Scientist: What is the target, and what are we starting from? I have two sequences, each numbered sequentially along its chain.
Target: MTRHVVATVDQIPPGQRLLVTLAGREIGIFNIAGEYFAVGNRCPHNGASLCKGRVVGLVEASEPGSYQFSRRGEFVRCPWHGWEFDLRTGKSRCEPDRTKVRSYDLKVEPGGALTDDTLRAETFSVSVEQQYVVVEI
Starting nanobody: EVQLQESGGGLVQAGGSLRLSCAASGSTSGIINTGWYRQAPGKQREVVAVINSIDNIYYVDSVKGRFTISRDNAKNTVYLQMNSLKPEDTAVYYCNVLIASGGLREEWGKGTLVTVSS

Structure prediction before any mutation:
Amino acid sequence: MTRHVVATVDQIPPGQRLLVTLAGREIGIFNIAGEYFAVGNRCPHNGASLCKGRVVGLVEASEPGSYQFSRRGEFVRCPWHGWEFDLRTGKSRCEPDRTKVRSYDLKVEPGGALTDDTLRAETFSVSVEQQYVVVEI
Amino acid sequence: EVQLQESGGGLVQAGGSLRLSCAASGSTSGIINTGWYRQAPGKQREVVAVINSIDNIYYVDSVKGRFTISRDNAKNTVYLQMNSLKPEDTAVYYCNVLIASGGLREEWGKGTLVTVSS
Repeated sequence: MTRHVVATVDQIPPGQRLLVTLAGREIGIFNIAGEYFAVGNRCPHNGASLCKGRVVGLVEASEPGSYQFSRRGEFVRCPWHGWEFDLRTGKSRCEPDRTKVRSYDLKVEPGGALTDDTLRAETFSVSVEQQYVVVEI
Repeated sequence: EVQLQESGGGLVQAGGSLRLSCAASGSTSGIINTGWYRQAPGKQREVVAVINSIDNIYYVDSVKGRFTISRDNAKNTVYLQMNSLKPEDTAVYYCNVLIASGGLREEWGKGTLVTVSS
């Protein structure tokens, strides 16, 4: 398993996403309201780029007290055929046991906690207090 | 390697406009993310706007509706159009890129000063 520093948190602010290739794998990194997820980028149904898809979730009713967990069901919708994949698990909404994308372990770590050679860039100005998005493959 | 040149900063009165440019040169084919960041005296640097390689755009709340980030791929240049400027926008503005070429790395520009007088 190799850990890859892919960005600072400021480089992927809330609502943003980043498409990277790490160890030959296309990986979509999504920031949803301050929480980060890493999933395989290619829709297994048709090969579309999930990073080009829309993030959708459980729609909370506008009425007070309706739904308390709408953010926990955040999905990315494949842009071509509308299949939805859970950003936390990679599982499809329709066939969660059969159709899925790879889910990758992701952590946000301060620069002072980066104690191995996962930092590949000599030009990354690593700050002890800066927060980095780290993906494990 | 990638080198960044910011331009377009200066002194402007409140309500005015400036357009910042971040021109990238060198081995630019690996750039996957470009952002504008600013640092006011005595404050931490903050993200202002970010555009990625698939044209997904972010703005910090304090500039939404006033600032526009855009990209010209033919010129390897990212712009920040700053309208309705306020004294609170006074800061050094930095361009930053994230590069995926042989590994992930970043480059920073030297910064351009924007001063908004009341």

Colleague: The target is a bacterial Rieske domain-containing protein; Rieske domains typically hold an iron-sulfur cluster between cysteines and histidines. The site is mostly strand, target Val5 to Ala7 and Gly15 to Leu22, flanked by short helical pieces with Asp10, Gln11, Cys51, Lys52 and Thr123, and by loops with Pro13, Pro14 and Phe124. Every structure and every outcome we discuss is computed, not measured at a bench.

Scientist: And how does the starting binder sit there?

Colleague: In the model, CDR2 lies along target Pro13 to Arg17: binder Asn52 hydrogen-bonds to Gln16 and to the backbone of Arg17, and Tyr58 packs against the prolines. In CDR3, Asn96 and Glu106 bond to Gln11, Leu98 rests on Leu18 and Phe124, and Leu104 covers Val6 and Val20. This is the first incumbent. Each trial mutates the current incumbent, and a mutation is kept only if the result is predicted to be better.

Scientist: Ala100 in CDR3 has no steady contact with the target. Does A100D make this binder stickier?

Colleague: Yes, far stickier, by prediction, so Asp100 is carried forward. Its side chain hydrogen-bonds to the backbone of target Thr21, where alanine offered nothing polar. That probably outweighs two small losses, the Val50 backbone bond to Gln16 and Tyr58's contact with Pro14.

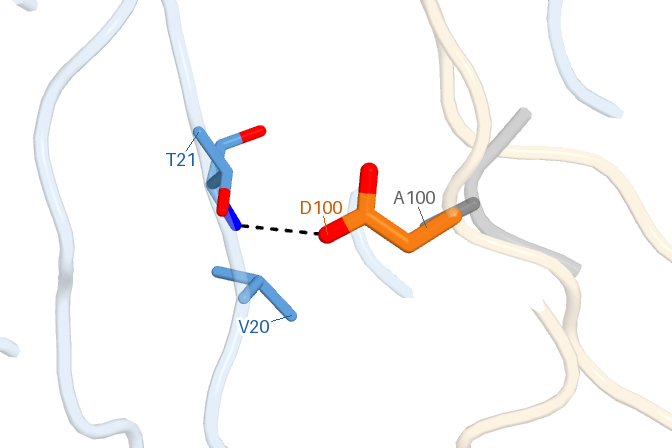
A100D beside target Val20 and Thr21, with the old side chain in gray, the new one in orange and the target's residues in blue. Here and below, any dashes link polar atoms that lie close in one sampled model; the text goes by what most predictions agree on, which may be fewer bonds.

Scientist: Now CDR2. Ile54 packs on target Arg17, Cys51 and Lys52, and Asn56 holds Gln16 through its backbone. I'd be much obliged if you could tell me whether I54F + N56D improves the affinity.

Colleague: Yes, predicted affinity improves, and both are kept. Phe54 keeps the old contacts and adds Leu19, while Asp56 keeps the backbone bond and gains a salt bridge with Arg17. A larger aromatic surface and an opposite charge could each help; the trial can't separate them.

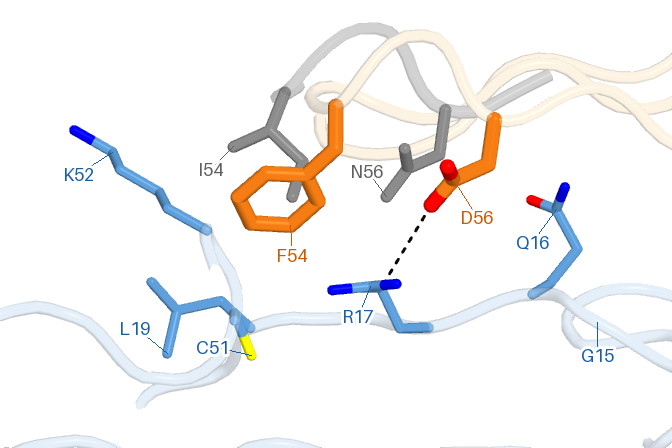
I54F and N56D, with target Gly15, Gln16, Arg17, Leu19, Cys51 and Lys52.

Scientist: Does F54I + G103N improve binding, or is it a liability? Gly103, in CDR3, only grazes target Arg120.

Colleague: It's a liability, and a large one in the predictions, so the incumbent stays. Ile54 now packs only on Arg17, losing Leu19, Cys51 and Lys52, and Asn103 finds no steady contact. The smaller side chain probably covers too little, though Asn103 may share the blame.

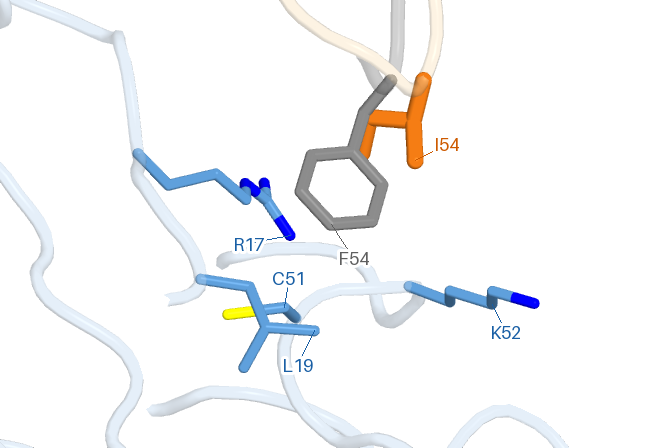
F54I, with target Arg17, Leu19, Cys51 and Lys52.

Scientist: Would ordering D56T + L104V give me a better binder than I have now? It gives up the salt bridge to Arg17 and trims a CDR3 side chain.

Colleague: Yes, a better binder is predicted, and this pair becomes the incumbent. Thr56 keeps the backbone bond to Gln16 and packs on that residue. Val104 repeats leucine's contacts with Val6 and Val20 and its backbone bond to Thr123. Nearby, Leu98 gains Gln11 and Leu18, and Asp100 gains Val20. The salt bridge seems dispensable, but which mutation brings the gain is unresolved.

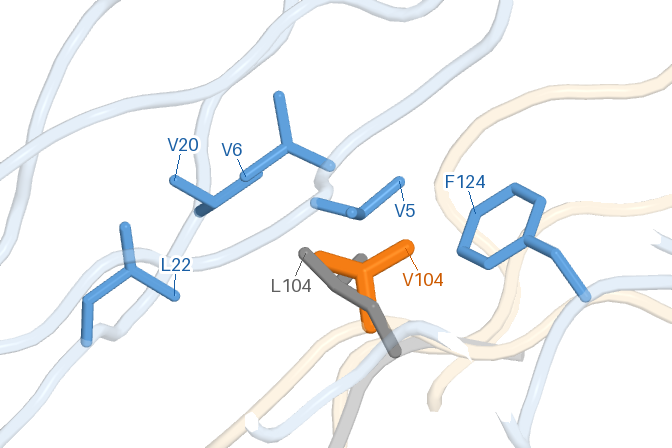
L104V, with target Val5, Val6, Val20, Leu22 and Phe124.

Scientist: Does F54E + R105T make the binder stickier? Arg105, in CDR3, packs on target Thr123.

Colleague: No, less sticky, according to the model; the incumbent holds. Glu54 touches only Lys52, while Thr105 still packs on Thr123. Val47's contact with Asp10 and Val104's backbone bond to Thr123 also go. A small charged group probably can't replace the broad hydrophobic cover of phenylalanine, even with Arg17 and Lys52 close by.

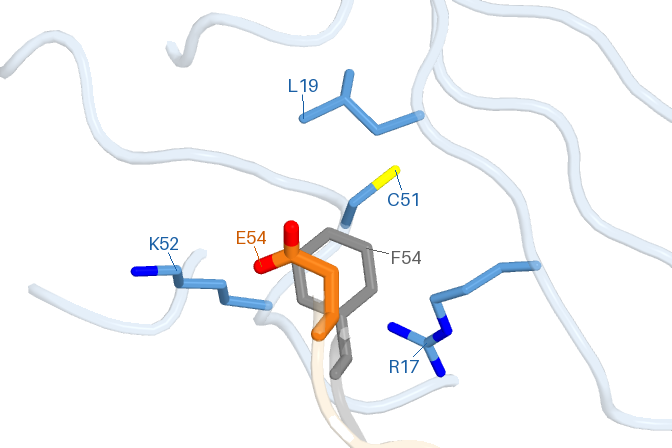
F54E, with target Arg17, Leu19, Cys51 and Lys52.

Scientist: Next, N52F alone. Asn52 is the CDR2 residue bonded to Gln16 and the Arg17 backbone. Does it improve the affinity?

Colleague: No, predicted affinity drops, and Asn52 stays. The binder settles in a different pose, with Phe52 against target Val5, Val6, Ala7, Thr8 and Tyr132. Phenylalanine's side chain can't form hydrogen bonds like asparagine's, which likely undoes the original arrangement.

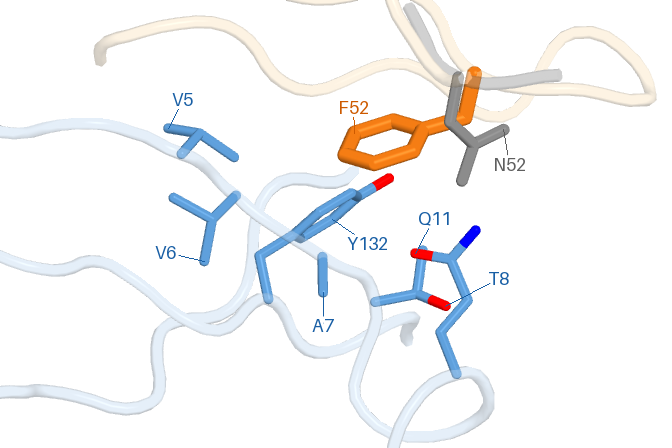
N52F, with the old binder laid onto the new pose and target Val5, Val6, Ala7, Thr8, Gln11 and Tyr132.

Scientist: Does N96T + L98M improve binding, or is it a liability? Both positions are in CDR3, one bonded to Gln11, the other packed on Gln11, Leu18 and Phe124.

Colleague: A liability again, with a large predicted loss, so neither is adopted. Thr96 makes no steady contact, and Met98 trades Phe124 for Ala7. Glu106 also loses its bonds to the backbones of Thr123 and Ser125. Thr96 is probably too short to replace asparagine's bond, but the two effects are tangled.

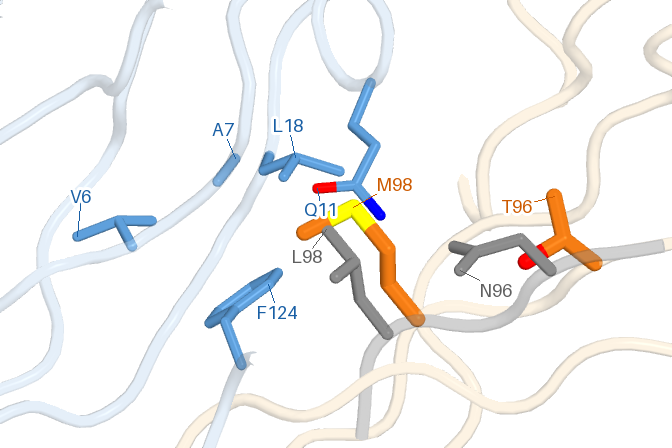
N96T and L98M, with target Val6, Ala7, Gln11, Leu18 and Phe124.

Scientist: Would F54L + D100L give me a better binder than the incumbent?

Colleague: No, an equivalent binder is predicted, so the incumbent stays. Leu54 touches the same four residues as Phe54. Leu100 still packs on Val20 and Thr21 but loses aspartate's hydrogen bonds to Thr21, and Asn52 drops its bond to Gln16. Greasy contact may make up for the missing polar ones.

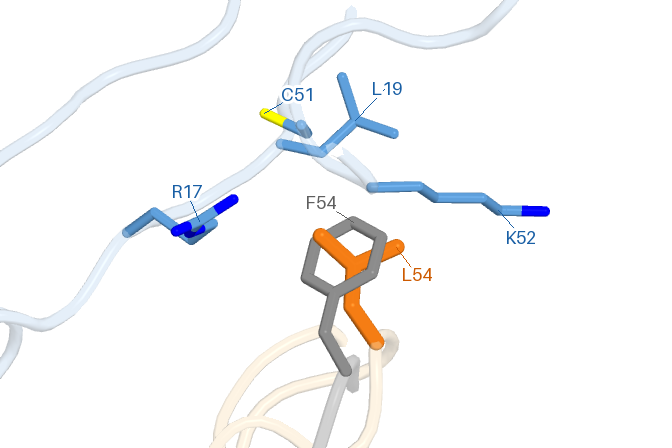
F54L, with target Arg17, Leu19, Cys51 and Lys52.

Scientist: Does Y58R + G102S make it stickier? Tyr58, in CDR2, packs on target Pro13; Gly102, in CDR3, barely meets Thr21.

Colleague: No, far less sticky in the predictions; both are dropped. Arg58 leaves Pro13 for Gln16, Ser102 has no steady contact, and the pose shifts. Tyr37 loses Asp10, Phe54 loses Lys52 and Leu98 loses Leu18. Arginine lacks the aromatic face that suits a proline, a likely part of the cost.

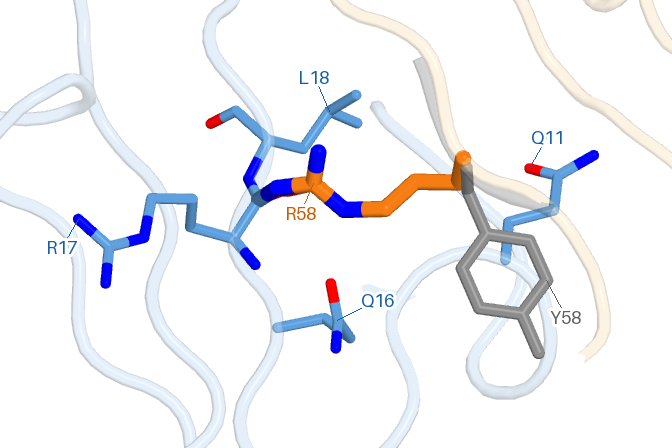
Y58R, with the old binder laid onto the new pose and target Gln11, Gln16, Arg17 and Leu18.

Scientist: What about T56Y + N96H? Does that pair improve the affinity?

Colleague: No, affinity is predicted to drop, and the incumbent is unchanged. Tyr56 packs on Arg17, Leu18 and Leu19 but gives up the backbone bond to Gln16, and His96 only brushes Gln11 instead of bonding to it. Contacts made by Leu98, Val104 and Arg105 thin out too. Tyrosine may simply be too bulky here.

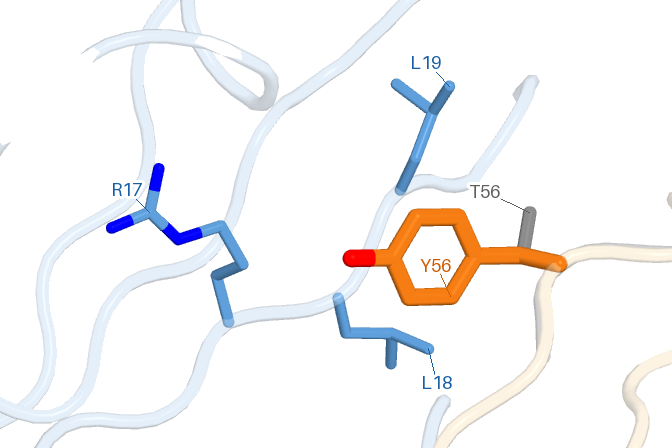
T56Y, with the old binder laid onto the new pose and target Arg17, Leu18 and Leu19.

Scientist: Does N52S + L98F improve binding, or is it a liability?

Colleague: It's a liability, with a large predicted loss, so Asn52 and Leu98 remain. The model can't place this variant reliably, so there are no trustworthy new contacts to explain the result. At risk are asparagine's bonds to Gln16 and Arg17, and leucine's packing on Gln11, Leu18 and Phe124.

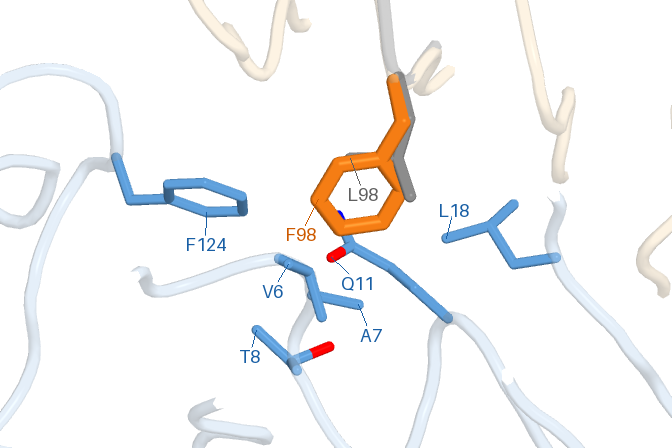
L98F, laid onto the earlier design's pose, with target Val6, Ala7, Thr8, Gln11, Leu18 and Phe124.

Scientist: Would D100A + V104F give me a better binder?

Colleague: No, a worse binder is predicted, and the incumbent survives. Ala100 loses all steady contact with Val20 and Thr21. Phe104 keeps Val6, Val20 and the backbone bond to Thr123, and adds Leu22 and Phe124, yet Glu106 loses its bonds to the Thr123 and Ser125 backbones. Alanine is probably too small to reach the target, and the extra packing doesn't compensate.

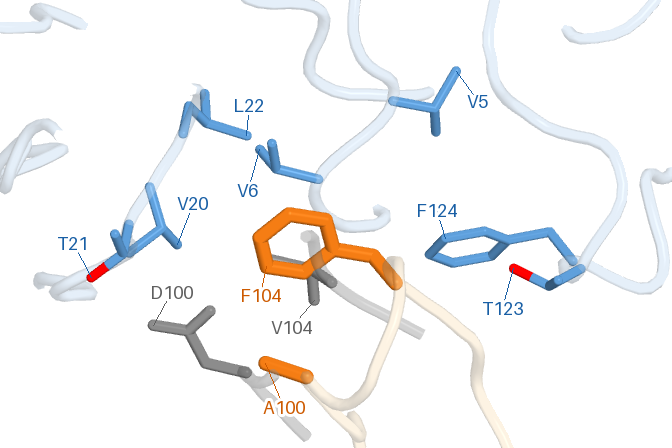
D100A and V104F, with target Val5, Val6, Val20, Thr21, Leu22, Thr123 and Phe124.

Scientist: Does Y58I, by itself, make the binder stickier?

Colleague: No, far less sticky, the predictions say, so Tyr58 stays. Ile58 packs on Ile12, Gln16, Arg17 and Leu18 instead of Pro13, and the whole binder adopts a different pose. Isoleucine has no aromatic ring to set against the proline, which may be why the original placement is lost.

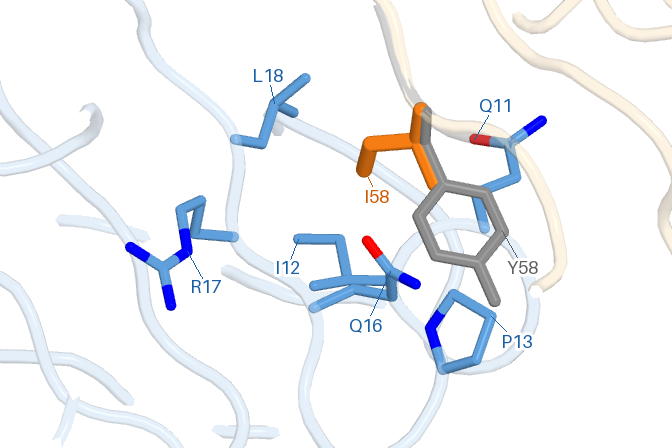
Y58I, with the old binder laid onto the new pose and target Gln11, Ile12, Pro13, Gln16, Arg17 and Leu18.

Scientist: And Y58I + G103E? Does affinity improve with glutamate at 103?

Colleague: No, affinity again falls a long way in the predictions, and the incumbent stands. Ile58 packs on Ile12, Gln16 and Leu18, Glu103 reaches Leu119, and the pose is again different. Since Y58I alone fares just as badly in kind, the missing tyrosine is probably enough to explain it; Glu103 offers no visible rescue.

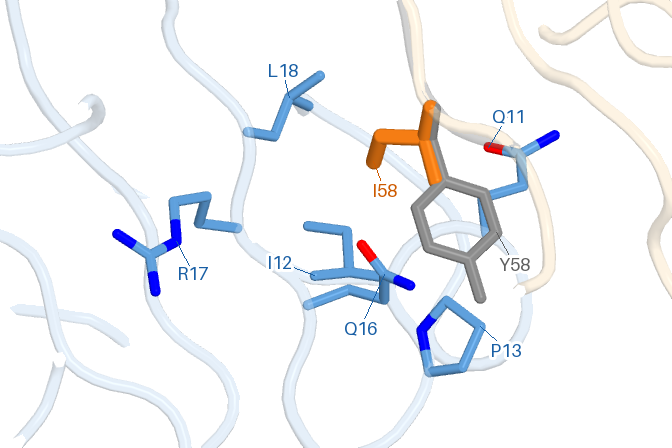
Y58I from the pair with G103E, with the old binder laid onto the new pose and target Gln11, Ile12, Pro13, Gln16, Arg17 and Leu18.

Scientist: Does D100M improve binding, or is it a liability?

Colleague: Neither; it's predicted to be neutral, so Asp100 stays. Met100 keeps the packing on Val20 and Thr21 but loses the hydrogen bonds to Thr21, and Val104's backbone bond to Thr123 goes as well. Hydrophobic packing seems able to stand in for the polar contacts.

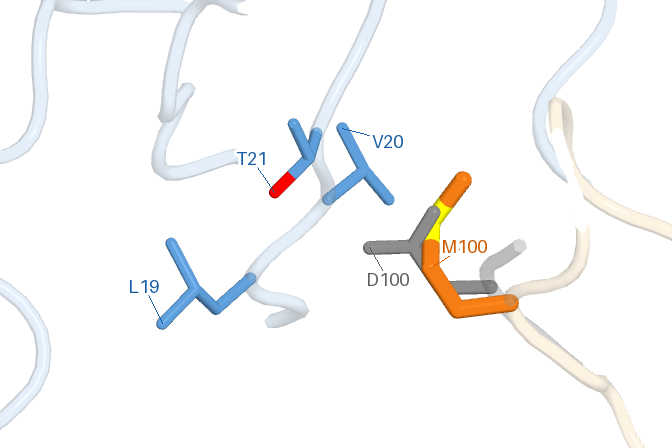
D100M, with target Leu19, Val20 and Thr21.

Scientist: Would L98T + G103A give me a better binder than the incumbent?

Colleague: No, a much worse binder is predicted, and neither mutation is kept. The variant has no dependable modelled placement, so its contacts can't settle why. Threonine is smaller and more polar than leucine, which probably suits Leu18 and Phe124 poorly.

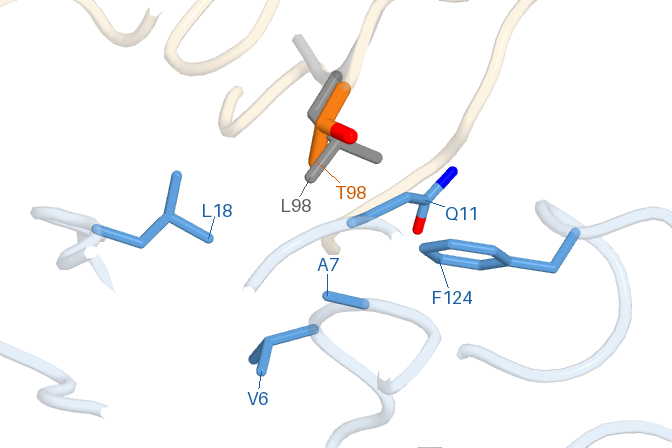
L98T, laid onto the earlier design's pose, with target Val6, Ala7, Gln11, Leu18 and Phe124.

Scientist: So which design finishes as the best?

Colleague: The one carrying A100D + I54F + N56T + L104V relative to the start. It is predicted to bind far better than the starting nanobody, and its modelled interface is confident.
Final design: EVQLQESGGGLVQAGGSLRLSCAASGSTSGIINTGWYRQAPGKQREVVAVINSFDTIYYVDSVKGRFTISRDNAKNTVYLQMNSLKPEDTAVYYCNVLIDSGGVREEWGKGTLVTVSS

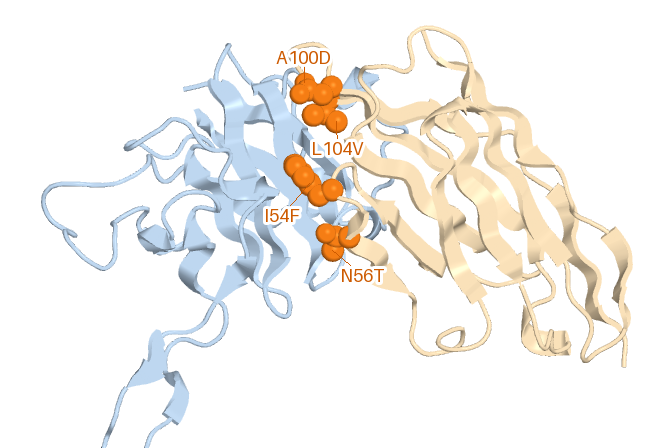
The whole final complex, target in pale blue and binder in pale orange, with the side chains that differ from the start as orange spheres.

Scientist: What does this target want from a binder, then?

Colleague: In CDR2, the predictions favor a broad hydrophobic residue at 54, phenylalanine or perhaps leucine, over Arg17, Leu19, Cys51 and Lys52; isoleucine and glutamate cover less. They favor asparagine at 52, for Gln16 and the Arg17 backbone, and tyrosine at 58, against Pro13. Position 56 does well with a small residue that keeps the backbone bond to Gln16; a salt bridge to Arg17 isn't essential.

In CDR3, position 100 needs a side chain that reaches Val20 and Thr21, whether by hydrogen bonds, as aspartate does, or by packing, as methionine does. Alanine does neither. Leucine at 98 looks hard to replace: methionine, phenylalanine and threonine all come with large predicted losses, though always beside another mutation. Asparagine at 96 looks useful for Gln11, with the same caveat. Valine suits 104, against Val6 and Val20, and the larger phenylalanine shows no benefit in its one, paired, trial.

What to avoid is losing the aromatic ring at 58, putting a bulky hydrophobic at 52, or shrinking 54 or 100. Changes at Gly103 never help here, but each comes with another mutation, so that glycine's own role stays open.